# Engineering an antibody Fv against an archaeal ASCH domain

The target was an archaeal ASCH domain-containing protein: MKALSLKQPWADLIVQGKKIIETRKWRTNFRGEFYIHASKSFDKKNCESFGIKNPVTGALIGKVELVNVKEYKNKKEFDEDYRKHFAKNFVRYGYLLRNIKRINPVPYKGKLNFFEVKTKHLNSV

The starting Fv, numbered sequentially along each chain, was: VH: QVQLVESGPGLVQPSQSLSITCTVSGFSLSNYDIHWVRQSPGKGLEWLGVIFEFGITQYNAAFISRLSITKDNSKSQVFFKMNSLQPNDTAVYYCDRGPTSYDKTGYWGQGTLVTVSA VL: DVLMTQSPLSLPVSLGDQASISCRSSQTFYLYPLSQFLEWYLQKPGQSPKLLIYKASDRAYGVPDRFSGSGSGTDFTLKISRVEAEDLGVYYCFQMGTSPDTFGGGTKLEIK

Folding the sequences together gives this model.
């Protein structure tokens, strides 16, 4: 199963169901379930503003389904979806997410972009 | 011409489910988010949830355990279902399409009164 | 949840008066100002709410220029420069910046 790394609080906003669009520079043909990975580094200032004092980091924290990819033609279209993606800086693509499942955190090293996770290490969750 | 019309049962018995259909015209549901709001004397206006243009939903946490919003783009219909109604769920229920940067009008249905027997 | 507090709850006026309605949020948004997601609605008796102002200060299509919105941070104001009979009803502020979206409790504008 694939995983995608995000900094906190953005990873946690996904597993709470508040952030339903993950924004990226590049489109993807991938569709299906993947792990949300909370990266080791985190955004302390934004964590505090969302009431997250001790974010989980360096771990798999949930699962979601990538159902479609939206292309933003310009910043105006992008900013209309702010409540869905929580991103300030314009990027071309939004990954539409549903079927959110929180899991007990599983320590795991993150990588850039989608990466494969060895699922047999996760059977205890 | 953009229009939204709610159609609901009027009277519901306690513990029963509520089903309301929002029928839209003048636009495609595949391009716009549809929100659900209710209004009651005791609580004023309450946002219940949204179905986004791509069919993904968000619900107010107070209602998430008993609320389901779905749609059929080809029929221009949004379906609202809420389970386990109680007398304090008595309200006027609205569907709405808010303003966008391309259309600075907010469009609301006329609302449908749902009364839950005491 | 973002709590939206309106004041006053009731605002009696004479026709031709200025009216001012306050809306305060319990928090601001860190990445974008709340003003980008703040709306004002008027509900007349027997009608659905009608959008007056969006983005805190922009008038919706067809709204007279006697209506103006202002504010920043957590404090927002709707002003009516000369109240007309058609302006009577209940005014609501509304934030749509984070789920759940939340309304203020309403301000009833009525003839004294």
């Amino acid at each position: 199963m694939k995983a995608l790394s995000l900094k906190q609080p953005w990873a946690d906003l996904i597993v709470q169901g508040k952030k339903i669009i993950e924004t990226r520079k590049w489109r993807t043909n991938f569709r299906g379930e993947f792990y949300i990975h909370a990266s080791k580094s985190f955004d302390k200032k934004n964590c505090e503003s969302f009431g997250i004092k001790n974010p989980v980091t360096g771990a798999l924290i949930g699962k979601v389904e990538l159902v479609n990819v939206k292309e933003y033609k310009n910043k105006k279209e992008f900013d209309e979806d702010y409540r869905k993606h929580f991103a300030k800086n314009f990027v071309r693509y939004g990954y539409l997410l549903r079927n959110i499942k929180r899991i007990n955190p599983v320590p795991y090293k993150g990588k850039l972009n989608f990466f494969e996770v060895k699922t047999k290490h996760l059977n205890s969750v | 011409q953009v229009q939204l019309v709610e159609s609901g049962p009027g009277l519901v018995q306690p513990s029963q489910s509520l089903s309301i259909t929002c029928t839209v015209s003048g636009f495609s549901l595949s391009n716009y988010d549809i929100h659900w709001v209710r209004q009651s004397p005791g609580k004023g206006l309450e946002w219940l949830g949204v179905i986004f243009e791509f069919g993904i939903t968000q619900y107010n946490a107070a209602f998430i355990s008993r609320l389901s919003i779905t749609k059929d783009n080809s029929k221009s219909q949004v379906f609202f279902k809420m389970n386990s109604l109680q007398p304090n769920d008595t309200a006027v229920y609205y569907c709405d399409r808010g303003p966008t940067s391309y259309d600075k009008t907010g469009y609301w249905g006329q609302g449908t009164l749902v009364t839950v027997s005491a | 949840d973002v709590l939206m507090t309106q004041s006053p709850l009731s605002l009696p006026v004479s026709l031709g008066d200025q009216a001012s309605i306050s809306c305060r949020s319990s928090q601001t948004f860190y990445l974008y100002p709340l003003s980008q997601f703040l709306e004002w609605y008027l509900q007349k008796p027997g009608q659905s709410p009608k959008l007056l102002i969006y983005k805190a200060s922009d008038r919706a299509y067809g709204v007279p220029d006697r209506f103006s919105g202002s504010g920043s941070g957590t404090d927002f104001t709707l002003k009516i420069s000369r109240v007309e009979a058609e302006d009577l009803g209940v005014y609501y502020c509304f934030q749509m910046g984070t789920s759940p979206d939340t309304f203020g409790g309403g301000t009833k504008l009525e003839i004294k």

All structures and effects on binding were predicted, not measured, so they may be mistaken.

## Polar contacts around target Arg83 and Lys84

The first trial changed heavy glutamine 58 to tyrosine and light glycine 97 to glutamate, which was expected to reduce affinity greatly. Heavy Gln58 had hydrogen-bonded to target Arg83 and to the backbone of target Gly17 and Lys18, while light Gly97 had only grazed target Tyr82 and Arg83. The variant could not be placed reliably. A bulky tyrosine probably could not reproduce the amide's bonds, though the glutamate may also have hurt. The starting design remained the baseline.

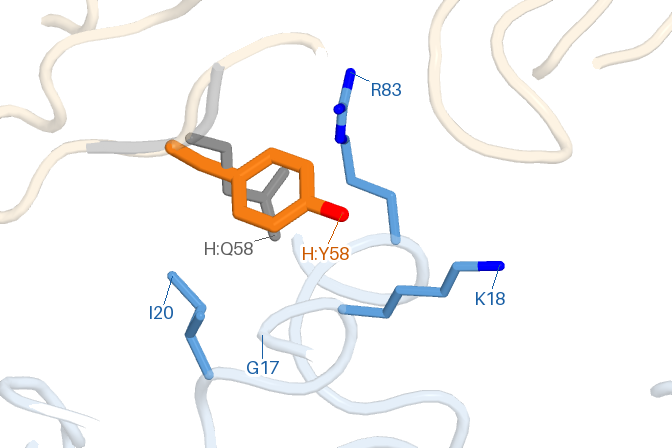
Heavy glutamine 58 (gray) to tyrosine (orange) is overlaid on the earlier pose, with target Gly17, Lys18, Ile20 and Arg83 in blue. Each close-up shows one of several predicted models, with close polar atoms joined by dashes; the text follows the consensus of the predictions, so the two can differ.

Changing heavy aspartate 33 to tyrosine and heavy glutamate 53 to asparagine was also expected to reduce affinity sharply. Both acids had formed salt bridges with target Lys84, and heavy Glu53 had another with target Lys70. No dependable pose emerged, but removing two negative charges beside these lysines was a plausible cause.

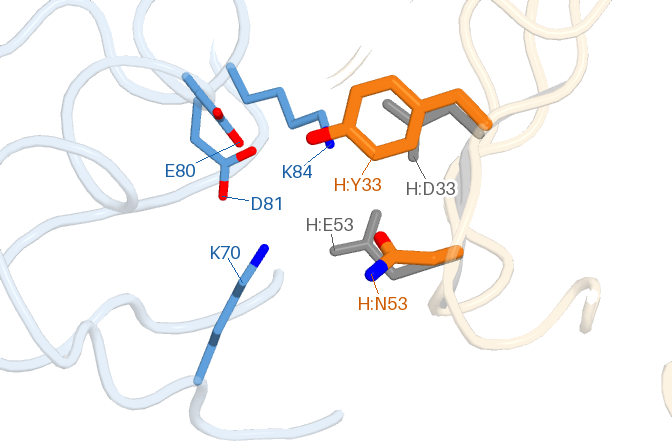
Heavy aspartate 33 to tyrosine and glutamate 53 to asparagine are overlaid on the earlier pose near target Lys70 and Lys84.

The next trial took light methionine 96 to proline and was expected to enhance affinity. In CDR-L3, light Met96 had only brushed target Arg83, whereas the proline hydrogen-bonded to it through its backbone. The ring may have held the loop in a shape that presented its carbonyl to the arginine. Although heavy Ser101 lost its packing against target Lys76, this design became the baseline.

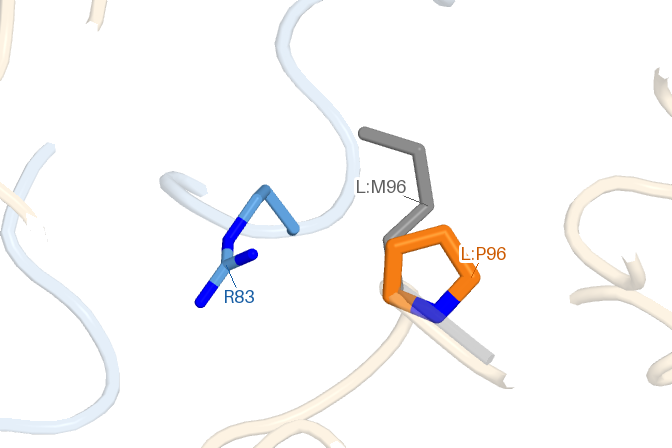
Light methionine 96 to proline is shown beside target Arg83.

Heavy glutamate 53 to aspartate, combined with heavy serine 101 to glycine, was expected to reduce affinity. The shorter acid in CDR-H2 kept the salt bridge to target Lys84 but lost the one to Lys70. In CDR-H3, glycine kept a backbone hydrogen bond to target Glu80 and added one to target Lys76, but gave up the serine hydroxyl's bond to Glu80. Either loss could have mattered, and CDR-L1 packing shifted too. Neither replacement was kept.

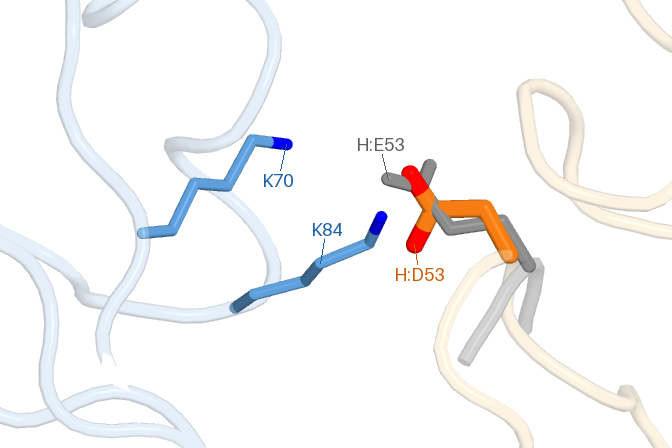
Heavy glutamate 53 to aspartate is shown with target Lys70 and Lys84.

## CDR-L1 and the heavy-chain side of the interface

Light leucine 31 to glutamate and light phenylalanine 37 to leucine were together expected to reduce affinity. Light Leu31 had rested against target Trp10, Tyr82 and Phe86, and light Phe37 against Tyr82. Neither new residue held a lasting contact. A carboxylate likely suited this aromatic patch poorly, although the trial did not separate the two effects. The baseline stood.

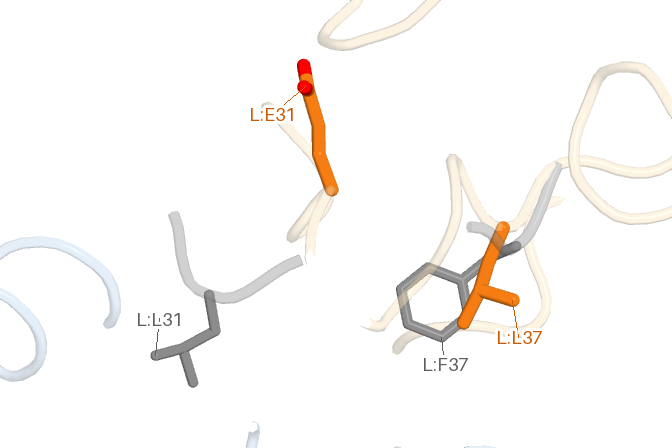
Light leucine 31 to glutamate and phenylalanine 37 to leucine appear with the old binder laid onto the new pose and no target residue near enough to draw.

When heavy glutamate 53 to aspartate was paired with heavy phenylalanine 54 to leucine, a large reduction in affinity was expected, and the pair was dropped. The phenyl ring had spanned target Ile20, Ile21, Lys84 and Leu96, while leucine reached only Leu96. The aspartate made neither salt bridge and merely skimmed target Lys84. The ring may have both covered the hydrophobic surface and steadied the neighboring acid.

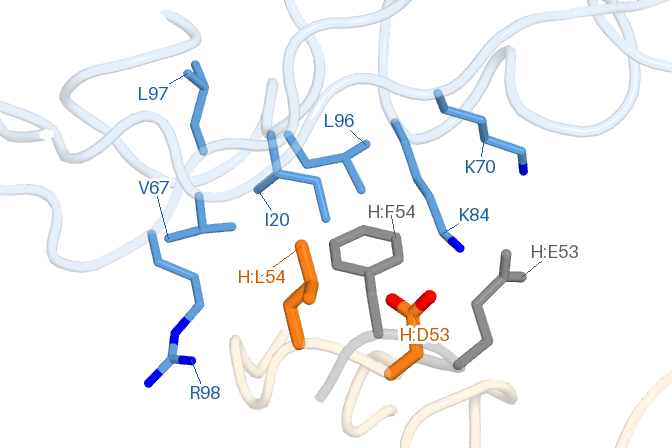
Heavy glutamate 53 to aspartate and phenylalanine 54 to leucine are shown among target Ile20, Lys70, Lys84 and Leu96.

Another trial changed heavy aspartate 33 to proline and heavy glutamate 53 to asparagine, and was expected to reduce affinity severely. Again both acidic partners of target Lys84 were gone, and the complex could not be modelled with confidence. Proline might have distorted CDR-H1, but the similar result with tyrosine pointed to lost charge as the shared problem. The baseline was unchanged.

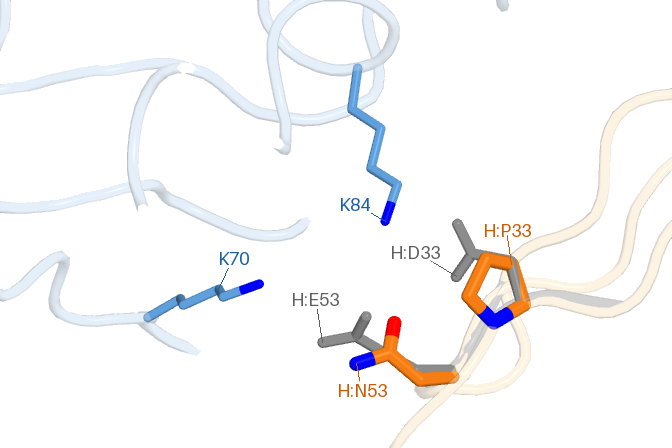
Heavy aspartate 33 to proline and glutamate 53 to asparagine are superimposed on the earlier pose beside target Lys70 and Lys84.

Light proline 33 to leucine, combined with light glycine 97 to alanine, was expected to enhance affinity. The proline had made no persistent contact, but leucine settled against target Tyr82 and Phe86. Light Phe29 also gained target Phe50, while light Leu31 let go of Tyr82. Light Ala97, like the glycine, scarcely reached target Arg83. New hydrophobic packing in CDR-L1 seemed a reasonable explanation, though neither replacement was tested alone. Both entered the baseline.

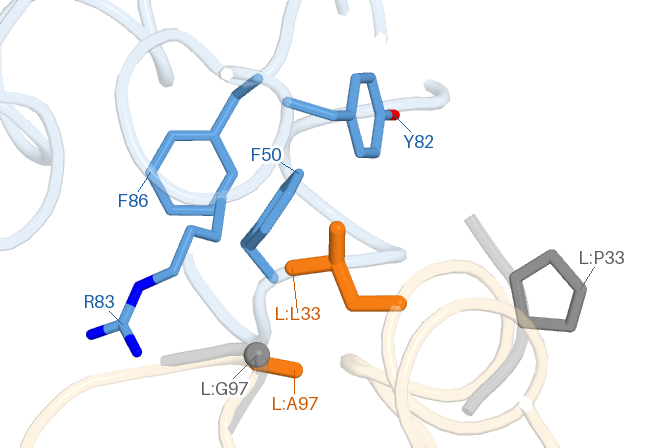
Light proline 33 to leucine and glycine 97 to alanine appear with target Phe50, Tyr82, Arg83 and Phe86, the old binder laid onto the new pose.

Taking light phenylalanine 29 to asparagine and light tyrosine 54 to histidine was expected to reduce affinity. Light Phe29 had lain against target Phe50 and Gly51, whereas asparagine met only target Ser49. In the framework, the histidine lost the tyrosine's faint contact with target Glu80. A polar amide was probably a poor partner for target Phe50, but the framework change could have contributed. Both were discarded.

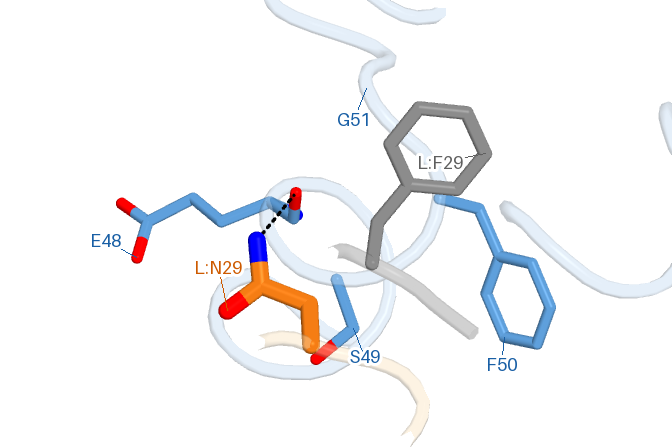
Light phenylalanine 29 to asparagine is shown near target Ser49, Phe50 and Gly51.

Heavy phenylalanine 52 to leucine came with a reversion of light leucine 33 to proline, and the pair was expected to reduce affinity greatly. Heavy Phe52 had packed against target Ile20 and Lys84, and light Leu33 against target Tyr82 and Phe86. The variant's pose was uncertain, perhaps because two separate hydrophobic contacts were disturbed at once. It was not carried forward.

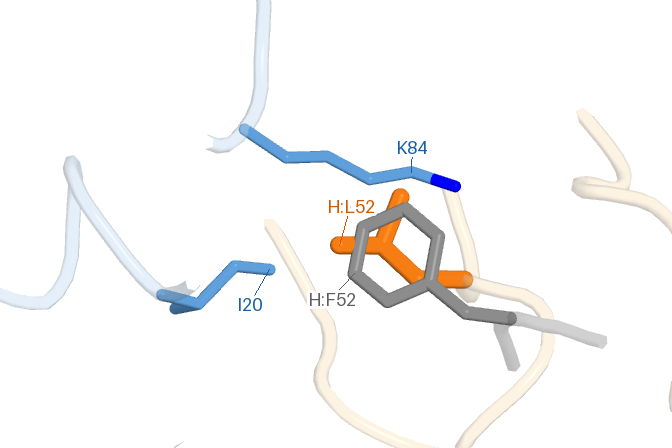
Heavy phenylalanine 52 to leucine is shown with target Ile20 and Lys84.

On its own, heavy glutamate 53 to aspartate was expected to reduce affinity. The salt bridge to target Lys84 survived, and the one to Lys70 again disappeared. Heavy Phe54 also lost target Ile21 and Lys84, and light Phe29 lost target Phe50. Since the charge was the same, the extra methylene of glutamate appeared to provide the reach needed for Lys70. Glutamate stayed.

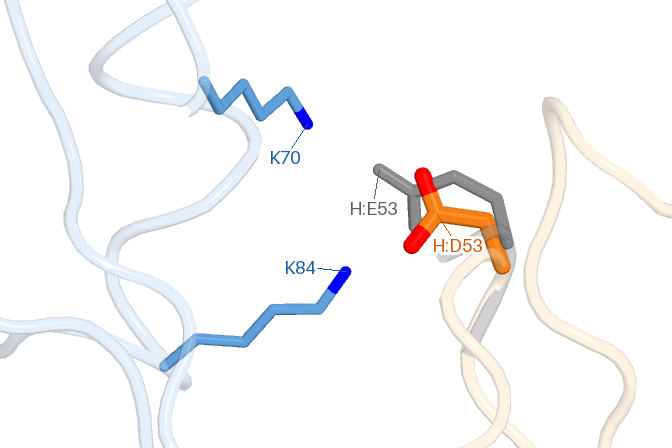
Heavy glutamate 53 to aspartate appears beside target Lys70 and Lys84.

Light phenylalanine 29 to valine was expected to leave affinity about the same. Valine kept the contact with target Phe50 and exchanged target Gly51 for Ser49. Set against the asparagine trial, this suggested that a nonpolar side chain was enough here, with no need for a ring. The baseline retained phenylalanine.

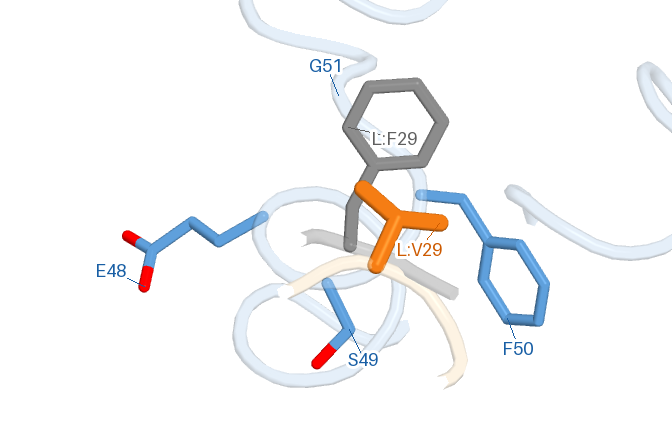
Light phenylalanine 29 to valine is shown near target Ser49, Phe50 and Gly51.

## The light-chain loops around target Lys18, Tyr82 and Arg83

A trial of light proline 96 to leucine was expected to reduce affinity. Leucine preserved the backbone hydrogen bond to target Arg83, so that bond alone could not explain proline's advantage. The losses lay elsewhere: light Ser99 no longer bonded to target Lys18, heavy Phe54 left target Lys84, and heavy Tyr102 left target Lys76. This fitted the idea that proline shaped the loop and helped seat the whole Fv, and proline was kept.

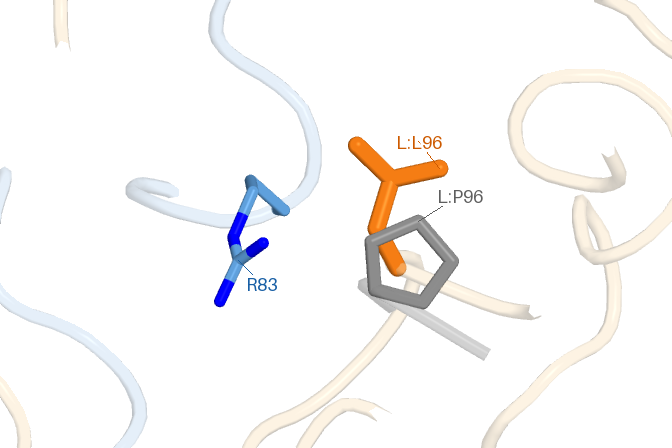
Light proline 96 to leucine is shown beside target Arg83.

Light tyrosine 30 to leucine and light threonine 98 to valine were together expected to enhance affinity, and both joined the baseline. The tyrosine had packed against target Phe50, yet leucine found no stable partner. Valine kept the threonine's marginal contact with target Lys18 and added an equally faint one with target Phe86. These contacts did not explain the gain, and neither replacement could be credited alone.

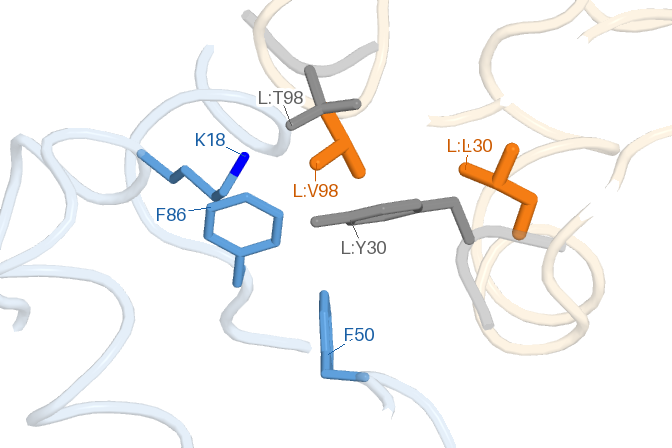
Light tyrosine 30 to leucine and threonine 98 to valine are shown with target Lys18, Phe50 and Phe86.

With light serine 99 to glycine, reduced affinity was expected. The serine's backbone had hydrogen-bonded to target Lys18, while glycine made only glancing contact with target Lys18 and Arg83. Heavy Phe52 gained packing against that arginine, apparently without making up the difference. Glycine's flexibility may have let the backbone drift out of position, and the replacement was dropped.

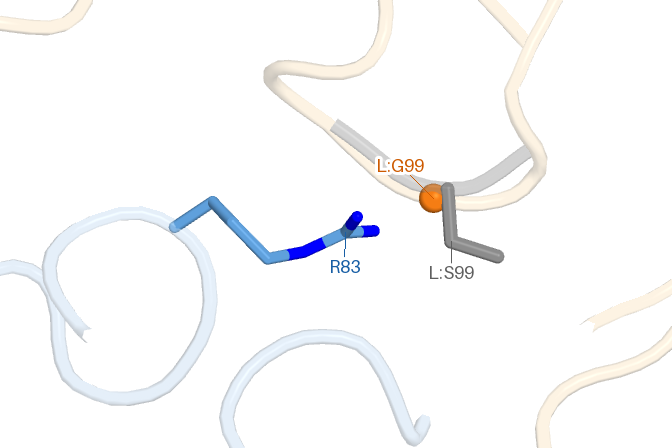
Light serine 99 to glycine is shown near target Arg83.

Light serine 99 to aspartate was expected to reduce affinity by a wide margin. A salt bridge to target Lys18 took the place of the backbone hydrogen bond. Meanwhile, heavy Phe54 lost target Ile21 and Lys84, heavy Ile56 moved from target Leu96 to Ile20, and heavy Ser101 gained target Lys76. The new charge pair may have come at the price of a poorer overall fit. Both replacements at this position had lost the backbone bond, and serine remained.

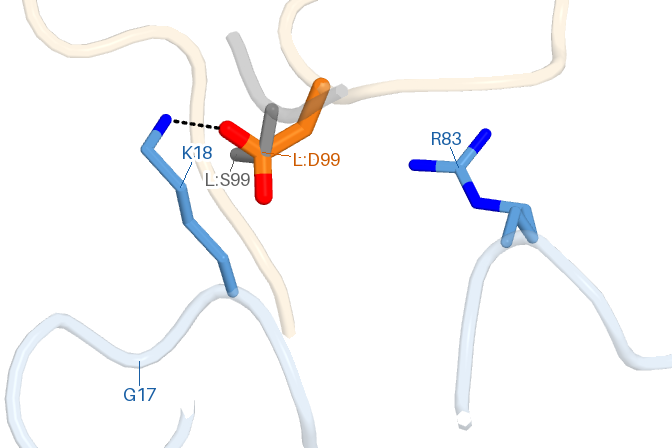
Light serine 99 to aspartate is shown with target Gly17, Lys18 and Arg83.

For light phenylalanine 37 to glycine, essentially no change in affinity was expected, and the baseline stood. The ring's contact with target Tyr82 vanished, perhaps cheaply because light Leu33 also covered that tyrosine. This hinted that light Glu31 had been the costlier half of the earlier pair with light Leu37, although that baseline had lacked Leu33.

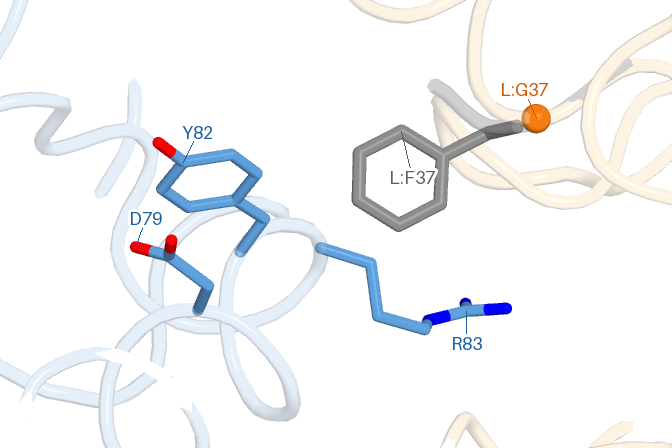
Light phenylalanine 37 to glycine is shown near target Asp79, Tyr82 and Arg83.

## The interface as a whole

The best design carried five replacements, all in the light chain: tyrosine 30 to leucine, proline 33 to leucine, methionine 96 to proline, glycine 97 to alanine and threonine 98 to valine. Together they were expected to enhance affinity greatly over the start, and the interface was modelled with confidence.

Its sequence was: VH: QVQLVESGPGLVQPSQSLSITCTVSGFSLSNYDIHWVRQSPGKGLEWLGVIFEFGITQYNAAFISRLSITKDNSKSQVFFKMNSLQPNDTAVYYCDRGPTSYDKTGYWGQGTLVTVSA VL: DVLMTQSPLSLPVSLGDQASISCRSSQTFLLYLLSQFLEWYLQKPGQSPKLLIYKASDRAYGVPDRFSGSGSGTDFTLKISRVEAEDLGVYYCFQPAVSPDTFGGGTKLEIK

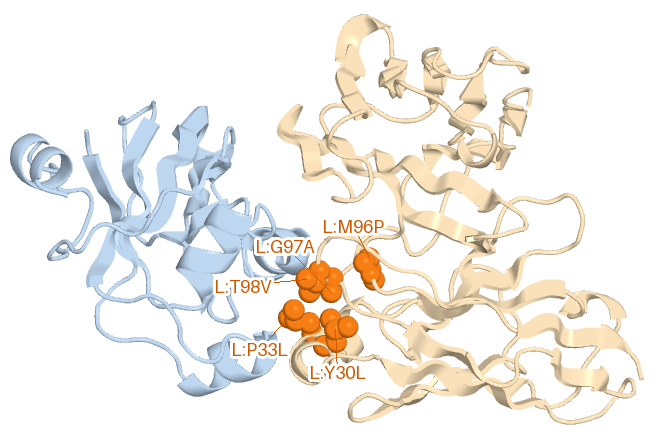
The whole final complex shows the target in pale blue and the binder in pale orange, with side chains that differ from the start as orange spheres.

On the heavy chain, the predictions favored keeping the original chemistry. Acids faced the target lysines, with heavy Asp33 at Lys84 and the longer heavy Glu53 at Lys70. Aromatic heavy Phe52 and Phe54 covered the surface around target Ile20, and the amide of heavy Gln58 linked target Gly17, Lys18 and Arg83. Heavy Ser101 hydrogen-bonded to target Glu80. Of these positions, only heavy Glu53 was tested alone.

On the light chain, they favored a rigid Pro96 at target Arg83, which also paired with the untested light Asp101, and a Ser99 whose backbone could bond to target Lys18. Nonpolar side chains suited light positions 29, 31 and 33, with Leu33 against target Tyr82, while the rings of light Phe29 and Phe37 each appeared dispensable. The predictions argued against removing or shortening the heavy-chain acids, shrinking the CDR-H2 aromatics, putting glycine at light position 99, or adding acids to the light-chain loops, even where a new salt bridge could form.